# Nanobody design against ribosomal protein bS6

Target, small ribosomal subunit protein bS6 from Desulfobacterales: MRRYETMVIVESDLPSEKRDPLFERMEETISQHGGMLIARDDWGTRKLAYEIKKKSRGYYLRLDYCGNGGLVSELERFCRIDDRVLKYMTVLLEKDADMAAIKAEMAKAEAAEASSAAEDADAAEATPAQEDAEKPETAEEE

Starting nanobody, numbered sequentially rather than by an antibody scheme: QVQLQESGGGLVQPGGSLRLSCAASGTTDDLLSMGWYRQAPGKERELVASIYGDFGENYAESVEGRFTISRDNVKNTLYLQMNSLKPEDTAMYYCRDFRTHSWGQGTQVTVSS

The two are predicted to dock like this:
Amino acid sequence: MRRYETMVIVESDLPSEKRDPLFERMEETISQHGGMLIARDDWGTRKLAYEIKKKSRGYYLRLDYCGNGGLVSELERFCRIDDRVLKYMTVLLEKDADMAAIKAEMAKAEAAEASSAAEDADAAEATPAQEDAEKPETAEEE
Amino acid sequence: QVQLQESGGGLVQPGGSLRLSCAASGTTDDLLSMGWYRQAPGKERELVASIYGDFGENYAESVEGRFTISRDNVKNTLYLQMNSLKPEDTAMYYCRDFRTHSWGQGTQVTVSS
């Protein structure tokens, strides 16, 4: 498997009800094409270095994942055709990814977030898109 | 694997300045996908500044206009210039390489009168 990262900038004035499904669709594309999401890093709203579609701000999302070129092509096609996406860029990180090392790295990152997040699991209700890459606040009770 | 070492932290009065450095070693040939995080006691780690390819420099709103991220590709060093420091900037500051998920050990910044 190859390891990629895709940075996506979407319109920052999207409410979370419209933004979260957009990001969930990208994650579904990864899984549906046999990929594995390593991390989803929501960077939030940031000032753009230059205007894109007359916007001076954007919401940044970083996707770190394993897959193949077909997956990348499909993910980028989705980003290209969706008007809410301002910009995207994909980089090949590793041509022959060490899956065991990546899984160990993910476990360490999850442990680090858990120690800082020591929160009750308020996930009794069906919460939409509890993207756990950064936001575990709807995680289960310990 | 990229190895990261931060330096330049310390104690400074409100309104003061510090420059953090993050020396990178290992296999990376560019520093375009790196950032600075901070973690205050009892808070989550937050991304305060990043440099990322064609996306350029990006800052959290809480530090915009006061902090400047930069890099020296010859020295493989990432910098964070912090001006007009406030007590709420007190935190452990970490350098991160997004591509390798590597973190530094952190450098403490304390802003106190």

All structures and effects on binding were computed, not measured.

Step 1. Due to D29I/N58S, the predicted interaction was reinforced, and this variant became the parent, the design on which further mutations were made. The starting nanobody could not be placed reliably on the target, whereas this one could. Binder S58 in CDR2 only grazed target W43 and R46, and binder I29 in CDR1 made no lasting contact, so the contacts did little to explain the gain.

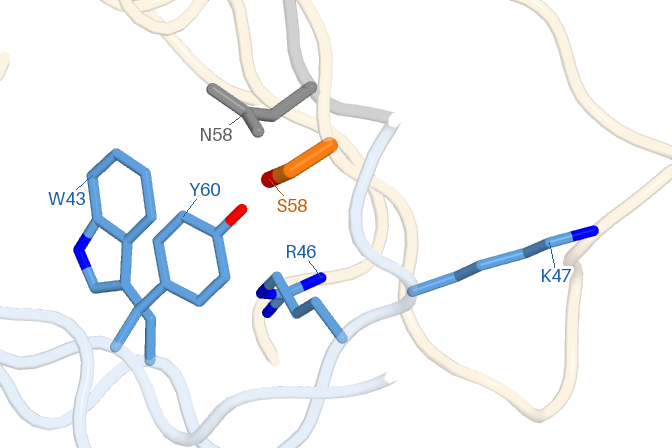
N58S near target W43, R46, K47 and Y60, with the old side chain in gray, the new one in orange and target residues in blue. Throughout, dashed lines are the polar contacts of just the one model drawn; the description keeps to bonds found in a majority of the models.

Step 2. Y52P/F98Y was predicted to be a strongly affinity-reducing change and was dropped. In the parent, Y52 in CDR2 hydrogen-bonded to target E5 and lay against M7, W43 and R62, while binder F98 in CDR3 also met target W43 and R62. The variant had no dependable binding position. Proline removed an aromatic ring and a backbone NH, a plausible cost, though its effect was not separated from that of F98Y.

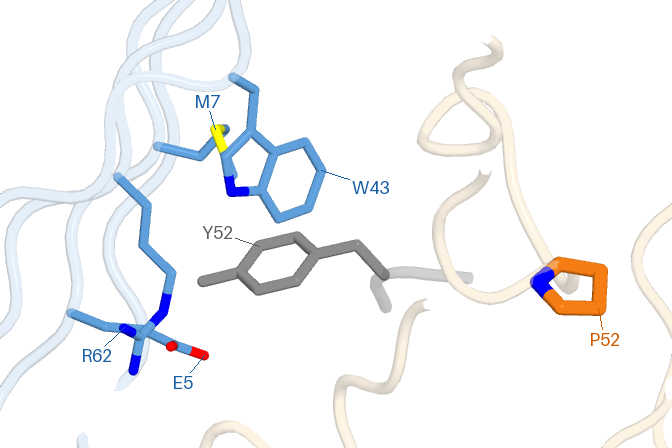
Y52P laid onto the parent's pose, with target E5, M7, W43 and R62.

Step 3. Under Y52W/R96A, the modelled interface became much weaker, and the parent was retained. Alanine removed the salt bridge from binder R96 in CDR3 to target D41, and tryptophan may have been too bulky for the tyrosine's place beside target M7 and W43. Either could explain why no convincing complex was found.

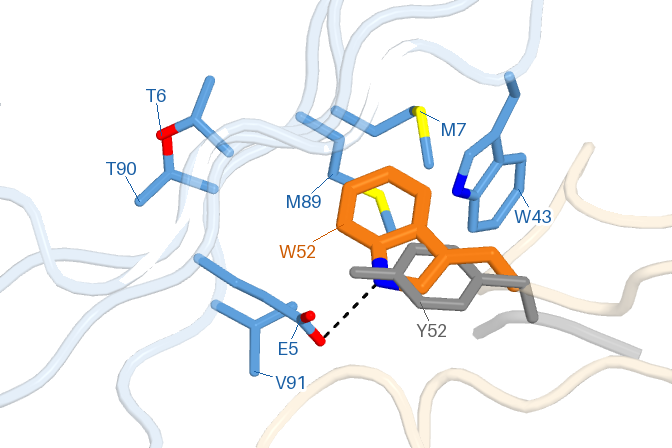
Y52W among target E5, M7, W43, M89 and V91.

Step 4. F55I was expected to leave the nanobody less able to bind the target and was not adopted here. The parent's F55, in CDR2, rested on a largely hydrophobic patch of target M7, I9, Y60, K87 and M89. With isoleucine the binder's placement became uncertain, suggesting that this parent relied on the broad ring to cover the patch.

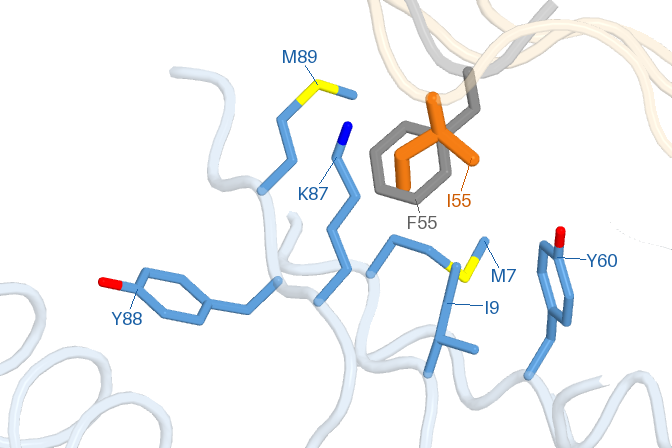
F55I beside target M7, I9, Y60, K87 and M89.

Step 5. Following D54Y/R96Q/S102T, the target was predicted to be bound far worse than by the parent, which was kept. Binder D54 had touched target M89, while binder S102 had no regular partner. The variant could not be placed reliably. As in step 3, the charge that paired with target D41 was gone, making R96Q a suspect, although the added bulk at binder position 54 could also have mattered.

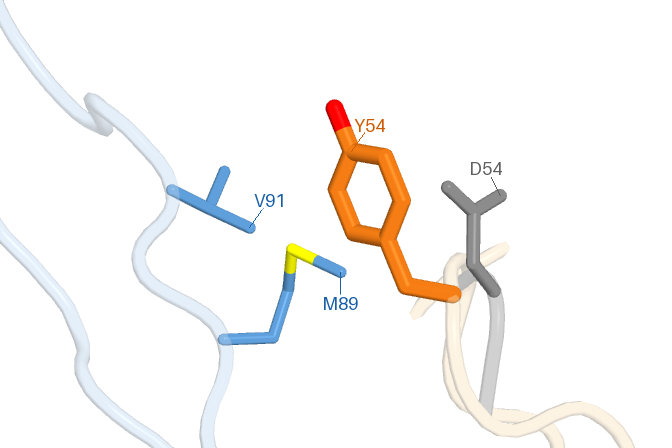
D54Y next to target M89 and V91.

Step 6. With S33A/S102G, the predicted interaction was essentially undisturbed in strength, and the parent stayed. Binder S33 in CDR1 had only brushed target E5, and neither A33 nor G102 in the variant held a contact. The binder shifted, but there had apparently been little to lose at either position.

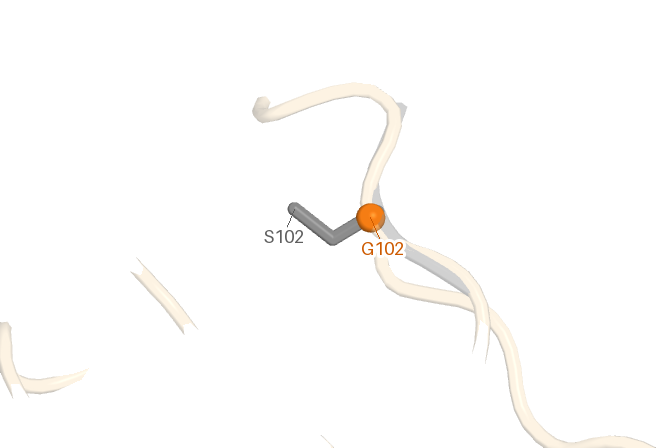
S102G with the parent laid onto the new pose and no target residue close enough to be drawn.

Step 7. Y52H/F98L was computed to be an affinity-reducing change and was discarded. Both mutations shrank binder side chains that had lain against target W43 and R62, and no well-defined complex remained. Poorer coverage of that surface was a likely cause, but the two mutations were not tested apart.

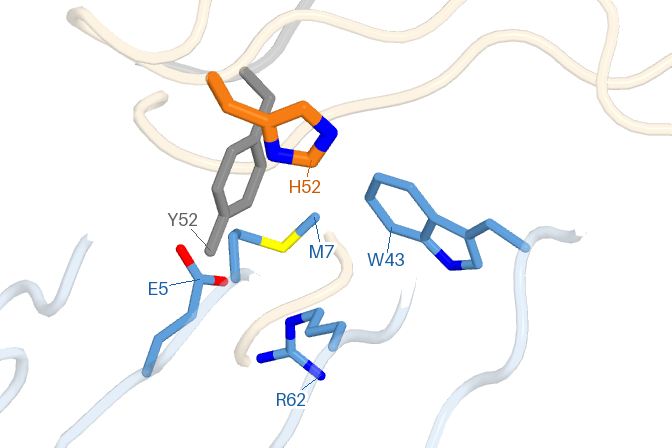
Y52H with target E5, M7, W43 and R62.

Step 8. Under S33T/Y52F/R99Y, the modelled interface became stronger, giving a new parent. Binder T33 hydrogen-bonded to target E5 and leaned on W43, as suits a side chain with both a hydroxyl and a methyl group. Binder F52 stayed against target E5 and M7 without the tyrosine's hydrogen bond. In CDR3, Y99 gave up the arginine's salt bridge to target E5 but kept the backbone hydrogen bond to R3 and the contact with L93, adding packing against R3 and E94 and a hydrogen bond to E94. As the nanobody moved, its F98 reached target D41, while its D54 lost target M89 and its Y59 lost a backbone hydrogen bond to target R46. T33 may have taken over as the polar partner of target E5, though the gain belonged to the three mutations together.

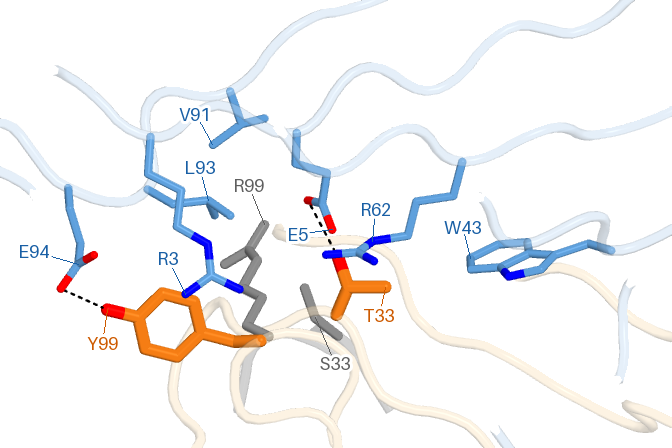
R99Y and S33T with target R3, E5, W43, L93 and E94.

Step 9. G53A was expected to leave the nanobody better able to bind the target and was carried forward. The glycine in CDR2 had made no stable contact, whereas alanine lightly touched target E5 and V91, and binder F52 also reached V91 in the adjusted pose. The methyl group may have filled a small gap or restrained the loop.

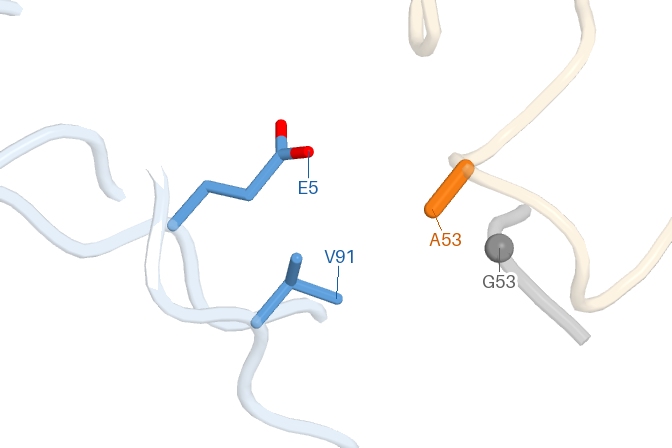
G53A beside target E5 and V91.

Step 10. Following L31G/F55I, the target was predicted to be bound better than by the parent, and both mutations were kept. Binder position 31 in CDR1 had no persistent contact before or after, and binder I55 met target M89 just as F55 had. The pose changed, but these contacts did not account for the gain. Unlike in step 4, F55 had by now left most of its hydrophobic patch, which may have made the ring dispensable. Glycine could also have helped by letting CDR1 rearrange.

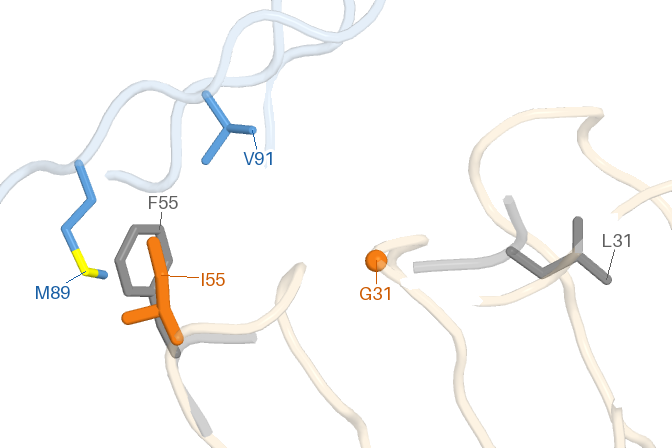
F55I and L31G, with target M89 and V91.

Step 11. Due to A53W, the predicted interaction was undermined, so alanine stayed. Binder A53 by now sat against target V91. Tryptophan reached further, touching target E5, M7, M89 and V91 and hydrogen-bonding to E5, but binder F52 lost its hold on E5, M7 and M89. The large ring seemed to win its contacts by displacing a better-suited neighbor.

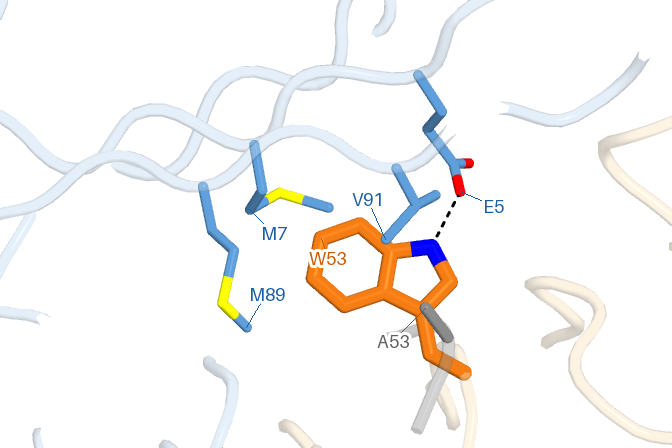
A53W among target E5, M7, M89 and V91.

Step 12. A53S/R96T was a strongly affinity-reducing change in the prediction and was rejected. The binder shifted, its more polar S53 only skimmed target V91, and its T96 had no consistent partner. Once again a large loss accompanied the removal of binder R96. That arginine had only grazed target D41 in this parent, however, so the contacts did not explain the size of the drop.

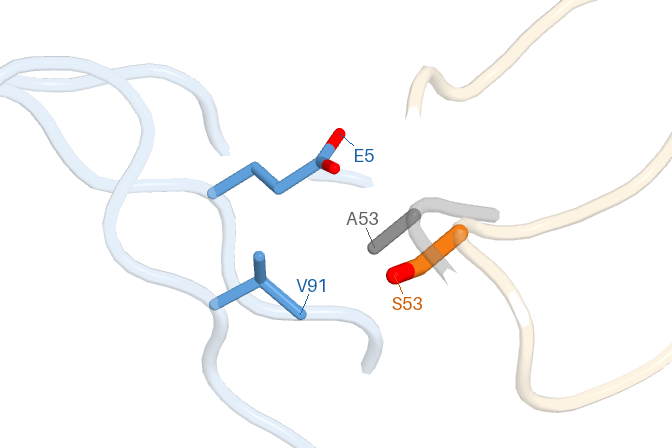
A53S near target E5 and V91.

Step 13. Under T33S/A53V/F98Y, the modelled interface became much weaker, and the parent was unchanged. Binder S33 kept the hydrogen bond to target E5 but lost W43, and binder V53 failed to keep the contact with target V91. Binder Y98 retained the phenylalanine's contacts and added a hydrogen bond to target W43, while binder I55 gained target M7 as the pose moved. The lost packing may have outweighed these additions, although F98Y, also present in step 2, could have had a cost of its own.

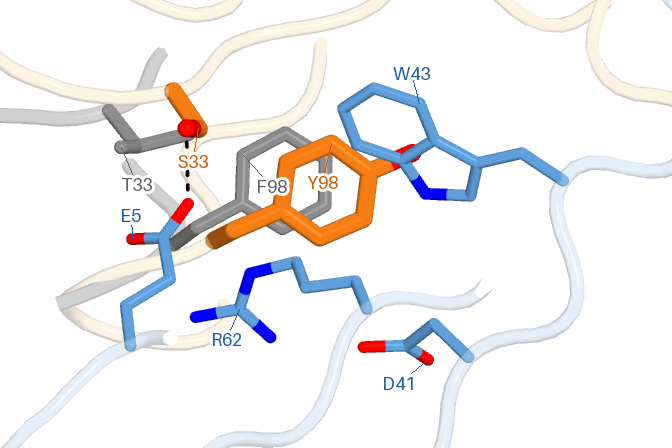
F98Y and T33S with target E5, D41, W43 and R62.

Step 14. G56L/H101N was expected to leave the nanobody better able to bind the target, and the variant became the parent. In CDR2, L56 settled against target Y60, where glycine had offered no contact. In CDR3, N101 gave up the histidine's faint contacts with target R3, I38, A39 and D64. With the accompanying shift, binder F52 gained target T6, and binder F98 lost its backbone hydrogen bond to target R62. Leucine against an aromatic ring was a plausible source of the gain, but it was not tested alone.

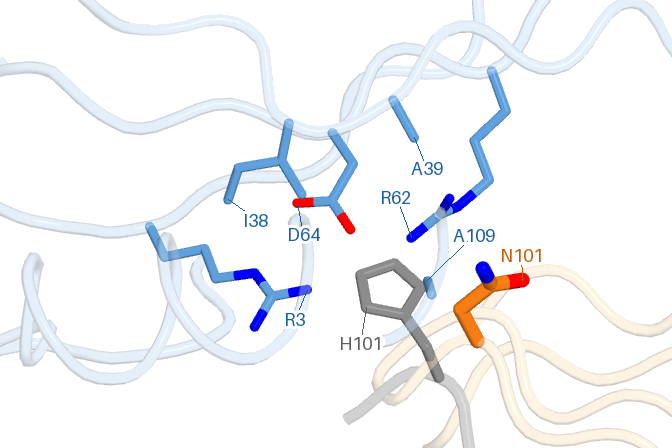
H101N near target R3, I38, A39 and D64.

Step 15. Following T33R/L56R, the target was predicted to be bound far worse than by the parent, and neither mutation was kept. Long, charged side chains replaced the compact threonine at target E5 and W43 and the leucine at target Y60, and the binder no longer had a reliable placement. Although arginine could in principle pair with E5, crowding or the cost of burying charge may have prevailed.

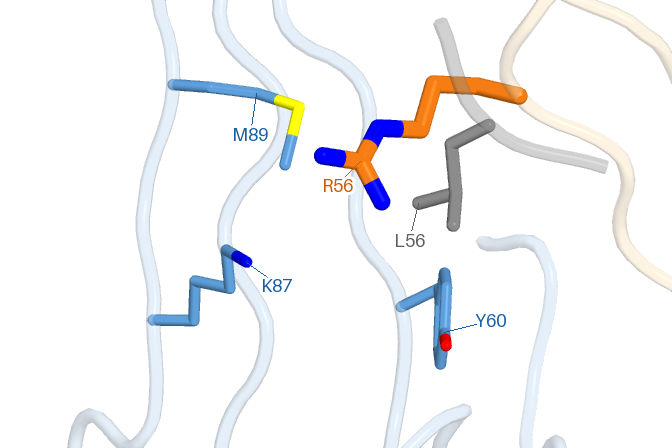
L56R laid onto the parent's pose, with target Y60, K87 and M89.

The best design came from step 14 and carried D29I/L31G/S33T/Y52F/G53A/F55I/G56L/N58S/R99Y/H101N. It had a confidently modelled interface and was predicted to bind far better than the starting nanobody.

Final sequence: QVQLQESGGGLVQPGGSLRLSCAASGTTIDGLTMGWYRQAPGKERELVASIFADILESYAESVEGRFTISRDNVKNTLYLQMNSLKPEDTAMYYCRDFYTNSWGQGTQVTVSS

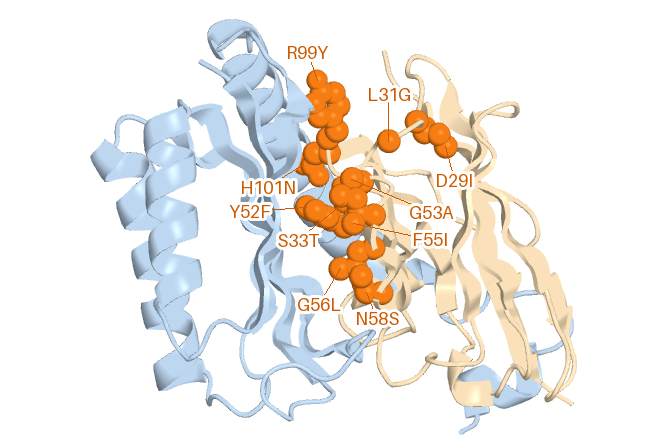
The final complex, with the target in pale blue, the binder in pale orange and side chains that differ from the start as orange spheres.

Overall, the predictions favored a binder that covered the target's strands with aromatic side chains: F52 over target M7, W43, M89 and V91, F98 against target D41, W43 and R62, and Y99 at target R3, L93 and E94. Two acidic target residues had matching partners, with a hydrogen bond from binder T33 to E5 and a salt bridge from binder R96 to D41. In CDR2, the favored design placed a small alanine at 53 against target V91 and aliphatic side chains at 55 and 56 against target M89 and Y60. The unmutated framework also contributed, with binder L47 at target W43 and R46, and binder E61 paired with target R57.

The predictions disfavored tryptophan at binder position 53 and every variant lacking R96. They also went against variants with proline, histidine or tryptophan at 52, leucine or tyrosine at 98, or arginine at 33 and 56. Of these, only A53W was tested alone, so the rest were cautions drawn from combinations. Modest additions that preserved neighboring contacts tended to fare better than the largest side chains.